User: What surface of the target does this nanobody cover? The target is the IS110-like transposase N-terminal domain-containing protein from the Parcubacteria group.

Target sequence: MTTAQKQSCMFVGIDVHKDTHTAVGISPYGEKLFEITVGNYKEDFEALDKKVKEHSGVFSPFFGLEDVRGYGERLSGYLYDKYPVYHVPSILVDRQRQNATHPEKNDSLDALGVAKVMIQNMFHPH

Starting nanobody: QVQLQESGGGLVQAGGSLRLSCAASGSISRIEAMGWYRQAPGKQRELVAHSLSNGGTNYADSVKGRFTISRDNAKNTVYLQMNSLKPEDTAVYYCNAYIYTDDGRFSAYWGQGTQVTVSS

The predicted pose of the binder on its target:
Amino acid sequence: MTTAQKQSCMFVGIDVHKDTHTAVGISPYGEKLFEITVGNYKEDFEALDKKVKEHSGVFSPFFGLEDVRGYGERLSGYLYDKYPVYHVPSILVDRQRQNATHPEKNDSLDALGVAKVMIQNMFHPH
Amino acid sequence: QVQLQESGGGLVQAGGSLRLSCAASGSISRIEAMGWYRQAPGKQRELVAHSLSNGGTNYADSVKGRFTISRDNAKNTVYLQMNSLKPEDTAVYYCNAYIYTDDGRFSAYWGQGTQVTVSS
């Protein structure tokens, strides 16, 4: 039995829309590492992957996305053969938004909310 | 601490099969993903397959239809059945796991790797 090499994670939360996606990468401690908005085609997903690799030199990326209408099918298809991808339930994202001081909807806050739900769900299992 | 024990690597002729195993042990509360990456000499490490806690599986395009990932959750073990092996599958195969430990921390863990060599 050999002791495994431990590596901190970067959590990437993605707010998915019909034509664009906003990704926020955070450290295990909640610090925002990057934010990017990309379109819905391969060259856009390659730009996201480049951003992830620029920040993941010390982290293992773990993705979470909220997709209630299938708009994320192209993006998740691109990610599934490169990174672990966790589906974040919409009800948990909605609860995270409602707990904010200013629960107004915007893409950056929604993406951050997805990432925070990943951390909360992973550190405080139900 | 978490330990990962890889096994099942070796030398095989092209067209042959191998089965890799990786068992995780230690202070483990939950495993969110287990899988395999590989690295050939002079190349970047690449994903081979992941098995997610929700039952989902991910495969690299280069191995789809030939490799099958599976898990035994009771044993915290992931398996990679590798069929129709090709010389280009020659690499060090690393077990990878995303683990929630008993102390409430979540981290990625990597094994030391096992060599797979596919001859002509």
């Amino acid at each position: 039995m050999t002791t495994a090499q431990k590596q901190s994670c970067m959590f990437v939360g993605i707010d998915v829309h019909k034509d664009t996606h906003t990704a926020v990468g955070i450290s295990p401690y909640g610090e925002k590492l990057f934010e990017i908005t990309v379109g819905n085609y391969k060259e856009d997903f390659e730009a996201l992957d480049k951003k992830v690799k620029e920040h993941s030199g010390v982290f293992s990326p773990f993705f979470g996305l909220e997709d209630v209408r299938g708009y994320g099918e192209r993006l998740s298809g691109y990610l599934y053969d490169k990174y672990p991808v966790y589906h974040v339930p919409s009800i948990l994202v909605d609860r995270q938004r409602q707990n904010a001081t200013h629960p107004e909807k915007n893409d950056s806050l929604d993406a951050l909310g997805v990432a925070k739900v990943m951390i909360q769900n992973m550190f405080h299992p139900h | 601490q978490v330990q990962l024990q890889e096994s099942g690597g070796g030398l095989v002729q092209a067209g042959g099969s191998l089965r890799l195993s990786c068992a995780a042990s230690g202070s483990i509360s939950r495993i969110e993903a287990m899988g395999w990456y590989r690295q050939a000499p002079g190349k970047q490490r690449e994903l081979v397959a992941h098995s997610l806690s929700n039952g989902g599986t991910n495969y690299a395009d280069s191995v789809k239809g030939r490799f099958t990932i599976s898990r035994d959750n009771a044993k915290n073990t992931v398996y990679l059945q590798m069929n129709s092996l090709k010389p280009e599958d020659t690499a060090v195969y690393y077990c990878n796991a995303y683990i929630y430990t008993d102390d409430g921390r979540f981290s990625a863990y990597w094994g030391q790797g096992t060599q797979v060599t596919v001859s002509s």

Advisor: It covers the target's N-terminal stretch from M1 to F11, the strand at S60 to F62, a patch from Y80 to P84, and M122, F123 and P125 near the C-terminus. Numbering is sequential along each chain, not by an antibody scheme. All structures and binding outcomes here are computed rather than measured.

User: Each swap is in the nanobody, and each mutant is compared with the incumbent, the best design so far. How does H50R/G104F/F106K/S107A fare?

Advisor: H50 in CDR2 rests on target P84. In CDR3, G104 grazes target F123, F106 lies against target C9, F11, M122 and F123, and S107 meets target K6. The mutant comes out far behind in the prediction, with no reliable pose. A charged lysine at 106 seems ill suited to those nonpolar neighbors, though any of the swaps could contribute.

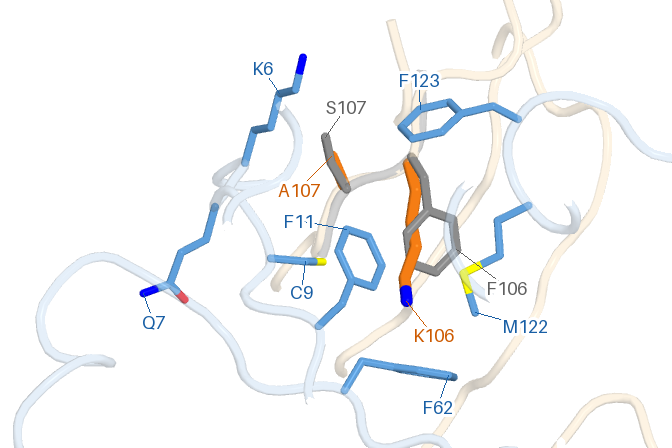
F106K and S107A near target K6, C9, F11, M122 and F123, with old side chains gray, new ones orange and target residues blue. Each close-up shows one of several predicted models, with close polar atoms joined by dashes; the text follows the consensus of the predictions, so the two can differ.

User: What about H50V?

Advisor: This replaces the ring touching target P84 with a short, branched side chain. It is expected to hurt badly, and no convincing complex forms. Valine may lack the reach or flat face to cover the proline.

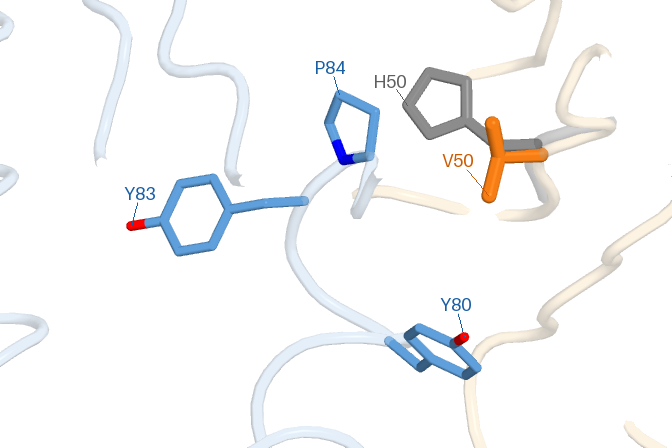
H50V beside target Y80, Y83 and P84.

User: And Y98H?

Advisor: Y98 in CDR3 contacts target C9, S60, F62 and P84, and hydrogen-bonds to the backbone of target P61. Histidine is expected to reduce affinity sharply, leaving the pose uncertain. Its smaller, more polar ring probably cannot both fill the site and reach that backbone.

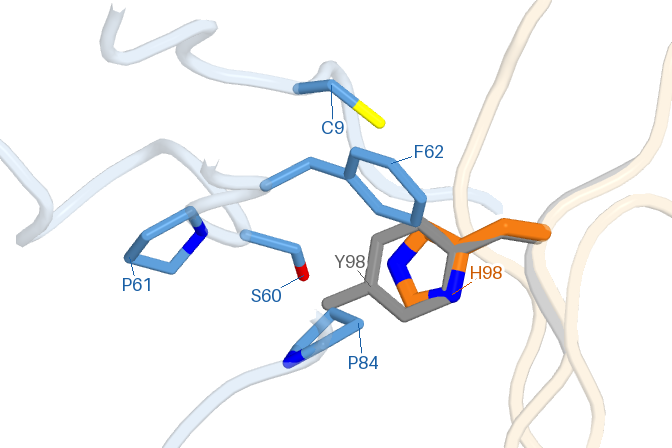
Y98H among target C9, S60, P61, F62 and P84.

User: What does Y100F do?

Advisor: Y100 in CDR3 lies against target M122 and F123 and hydrogen-bonds to their backbone. The mutant comes out ahead in the prediction and becomes the incumbent. Phenylalanine loses the hydrogen bonds but keeps both packing contacts. Perhaps those bonds do not repay the cost of pulling a hydroxyl out of water.

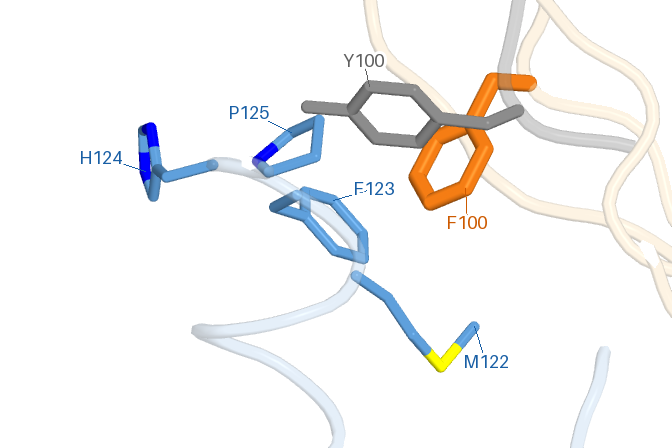
Y100F beside target M122, F123, H124 and P125.

User: With F100 carried forward, how about Y59F/Y98V/F106I/A108L?

Advisor: Y59 in CDR2 brushes target D81, Y98 occupies its site by target P61, and A108 in CDR3 pairs backbones with target Q7. F106 now touches target F62 as well. The combination is expected to hurt greatly and has no dependable pose. Losing two well-packed aromatic rings is a plausible cause, but the swaps are not separated here.

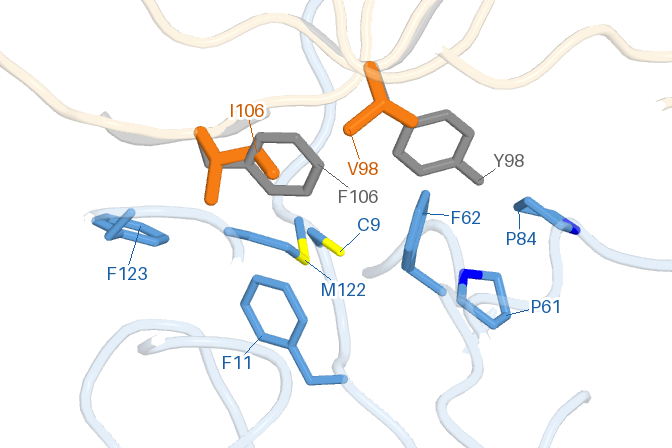
F106I and Y98V near target C9, F11, F62, P84 and F123.

User: What happens with N58S/Y59S/F100Y/G104D?

Advisor: N58 in CDR2 touches target Y80, and F100 covers target M122 and F123. Y59 and G104 only skim target D81 and F123, respectively. This mutant falls far behind in the prediction, without a settled pose. It restores the less favored tyrosine and puts a charge near a nonpolar patch, either of which might matter.

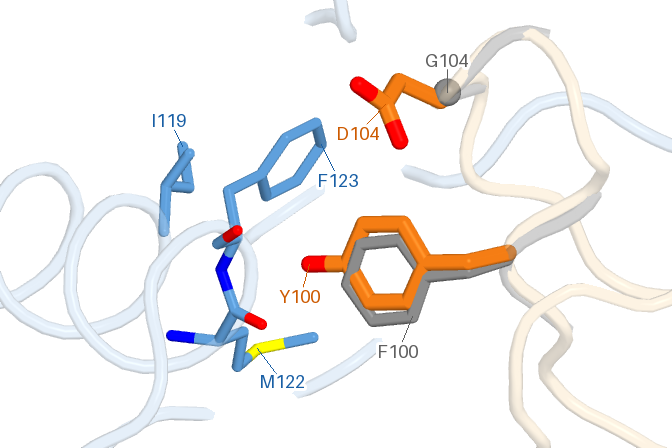
F100Y and G104D near target I119, M122 and F123.

User: And F106I by itself?

Advisor: F106 sits against target C9, F11, F62, M122 and F123. The swap is expected to reduce affinity severely, and the nanobody finds no clear placement. Isoleucine is also hydrophobic, so the site probably needs the breadth of a ring. This swap could account for the earlier result with Y59F/Y98V/F106I/A108L, though that does not clear its companions.

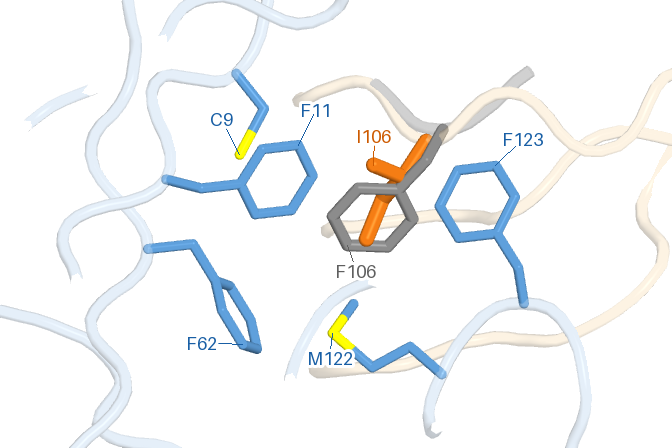
F106I among target C9, F11, F62, M122 and F123.

User: How does A33Q/N54S/Y98I/S107V do?

Advisor: A33 in CDR1 just reaches target F62, N54 in CDR2 touches target Y86, Y98 bonds to target P61, and S107 meets target K6. The prediction puts this mutant far behind, with no trustworthy pose. Y98I is a suspect because it removes both ring and hydroxyl, but it is not isolated.

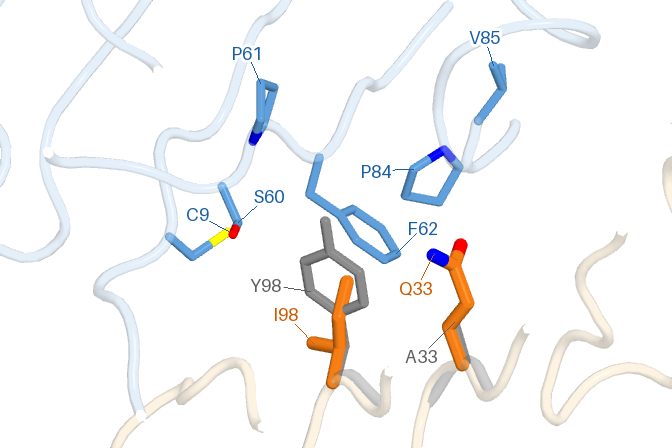
Y98I and A33Q near target C9, P61, F62, P84 and V85.

User: What about Y98R?

Advisor: Arginine replaces the tyrosine between target C9, S60, F62 and P84. It is expected to hurt considerably, and no credible pose emerges. Although long and able to donate hydrogen bonds, it likely brings an unpaired charge into a largely nonpolar site.

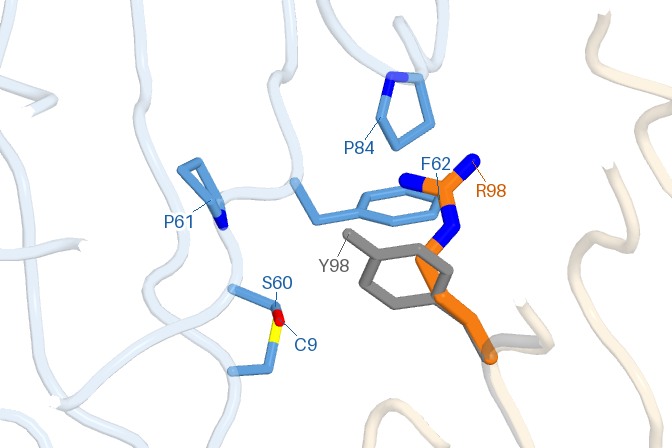
Y98R among target C9, S60, P61, F62 and P84.

User: And F100R?

Advisor: F100 presents its ring to target M122 and F123. With arginine, the design comes out far behind in the prediction and lacks a defined pose. Together with the preference for phenylalanine over tyrosine, this suggests the patch favors a nonpolar partner.

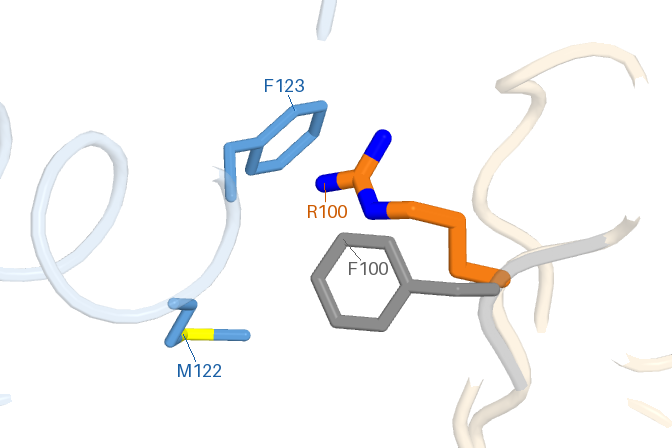
F100R beside target M122 and F123.

User: How does Y98Q compare?

Advisor: A neutral amide replaces the ring that contacts target F62 and P84 and bonds to target P61. A large loss of affinity is expected, with the pose unresolved. Histidine, arginine and glutamine can all form hydrogen bonds, so tyrosine's advantage probably lies in combining a broad ring with a well-placed hydroxyl.

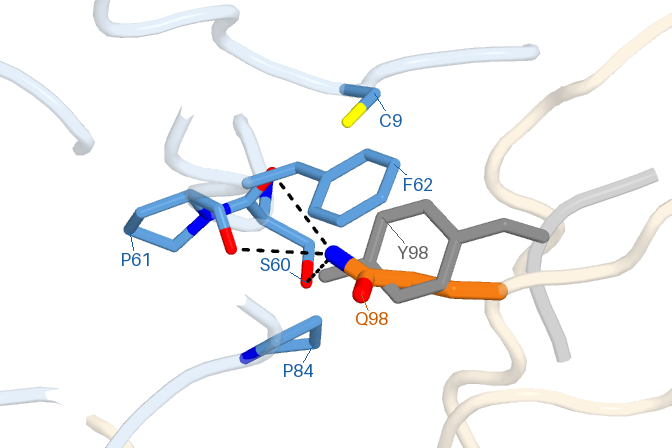
Y98Q among target C9, S60, P61, F62 and P84.

User: What of E32Y/G104M/A108Y/Y109K?

Advisor: E32 in CDR1 touches target M122, G104 grazes target F123, A108 pairs backbones with target Q7, and Y109 in CDR3 lies on target A4 and K6. These swaps are expected to hurt heavily, giving no reliable complex. Bulk at 104 or 108 may crowd the interface, and K109 may repel target K6, but neither idea is tested alone.

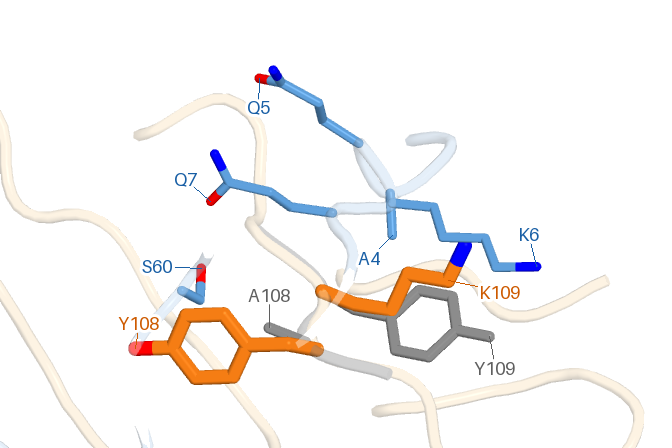
A108Y and Y109K along target A4, Q5, K6 and Q7.

User: And R30E/R105K/S107Q/Y109S?

Advisor: R30 in CDR1 hydrogen-bonds to the backbone of target M122, while R105 in CDR3 has no lasting contact. S107 meets target K6, and Y109 covers target A4 and K6. The mutant lands far behind in the prediction, its pose in doubt. Glutamate cannot donate arginine's hydrogen bond and serine covers less than tyrosine, so several losses may add up.

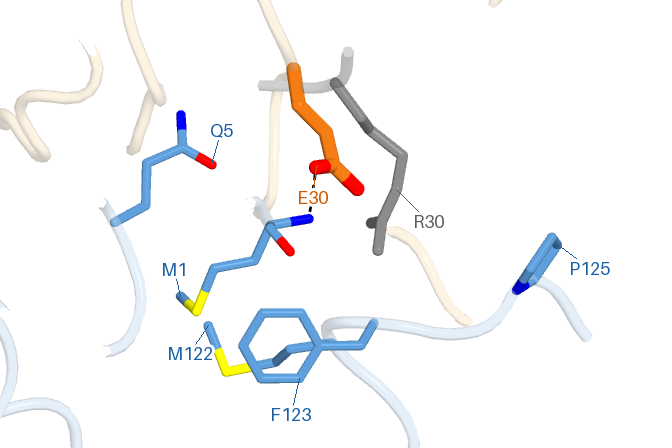
R30E near target M122, F123 and P125.

User: How does N54Y/N58H/R105K/S107F fare?

Advisor: N54 touches target Y86, N58 target Y80 and S107 target K6, while R105 has no steady partner. The set is expected to enhance affinity and becomes the incumbent. Y54, H58 and F107 keep the same partners, and K105 stays free. Elsewhere, nanobody E32 gains a hydrogen bond to target Y86, and nanobody L52 settles on target P84. The new rings may offer more surface to the tyrosines and the lysine's hydrocarbon stem, but no single swap can be credited.

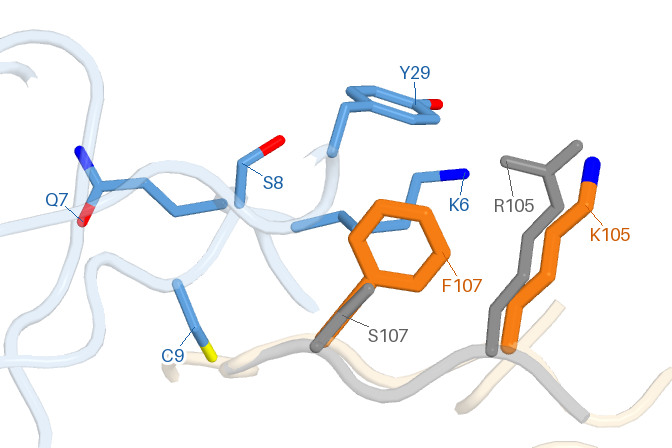
S107F and R105K near target K6, Q7, S8 and C9.

User: From that incumbent, what about E32D/H58N/F100Y/F107L?

Advisor: E32 bonds to target Y86 and also leans on target M122. H58 touches target Y80, F100 target M122 and F123, and F107 target K6. The mutant is expected to reduce affinity greatly and has no convincing pose. Aspartate may be too short to reach target Y86, though the other swaps also undo parts of both earlier gains.

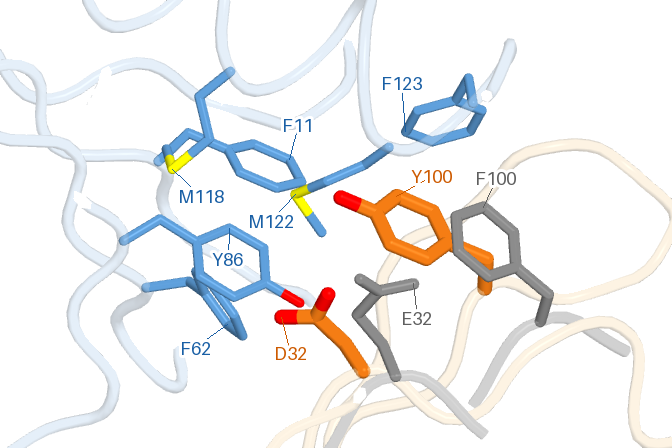
E32D and F100Y near target Y86, M122 and F123.

User: And Y109F?

Advisor: Y109 rests on target A4 and K6. The mutant comes out about level in the prediction, so the incumbent stays. Phenylalanine keeps both contacts, suggesting that the hydroxyl adds little.

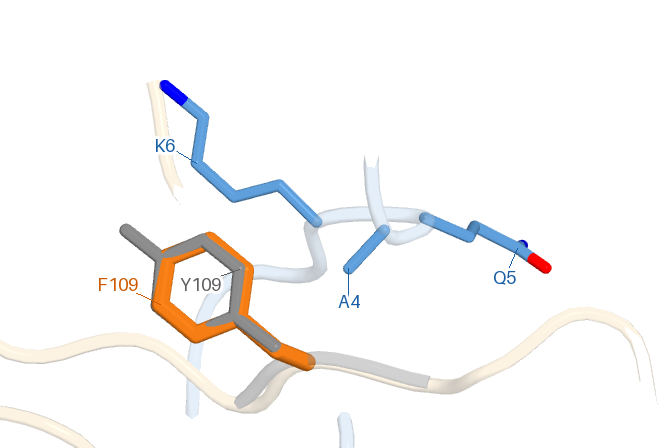
Y109F beside target A4, Q5 and K6.

User: Which design is best overall?

Advisor: The one carrying N54Y/N58H/Y100F/R105K/S107F. It comes out far ahead of the start in the prediction, with a moderately confident interface.

Its sequence: QVQLQESGGGLVQAGGSLRLSCAASGSISRIEAMGWYRQAPGKQRELVAHSLSYGGTHYADSVKGRFTISRDNAKNTVYLQMNSLKPEDTAVYYCNAYIFTDDGKFFAYWGQGTQVTVSS

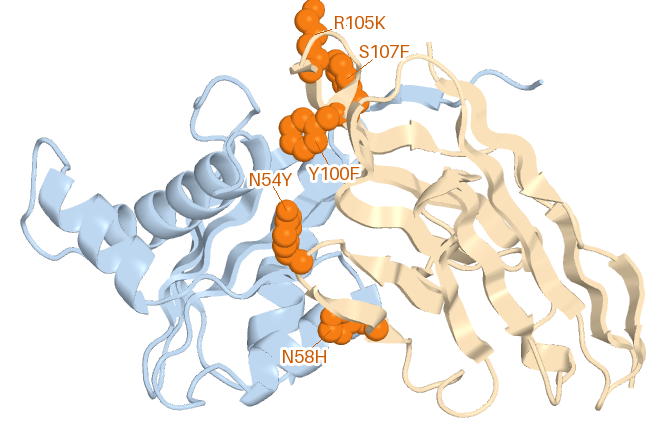
The whole final complex, with the target pale blue, the nanobody pale orange and side chains that differ from the start as orange spheres.

User: So what does this target want from a binder?

Advisor: The predictions favor an aromatic CDR3: tyrosine at 98 to cover target F62 and P84 and bond to target P61, phenylalanine at 100 against target M122 and F123, and phenylalanine at 106 by target C9 and F11. They also favor histidine over valine at 50, against target P84. Single swaps support each of these.

Rings at 54, 58 and 107, facing target Y86, Y80 and K6, are favored only as a group that includes K105. Either tyrosine or phenylalanine serves at 109. The modelled interface also uses hydrogen bonds from nanobody R30 and E32, and backbone pairing of nanobody V2, A108 and W110 with the target's N-terminal stretch, none tested alone.

The predictions argue against charge at 98 or 100, a hydroxyl at 100, and smaller side chains at 50, 98 or 106.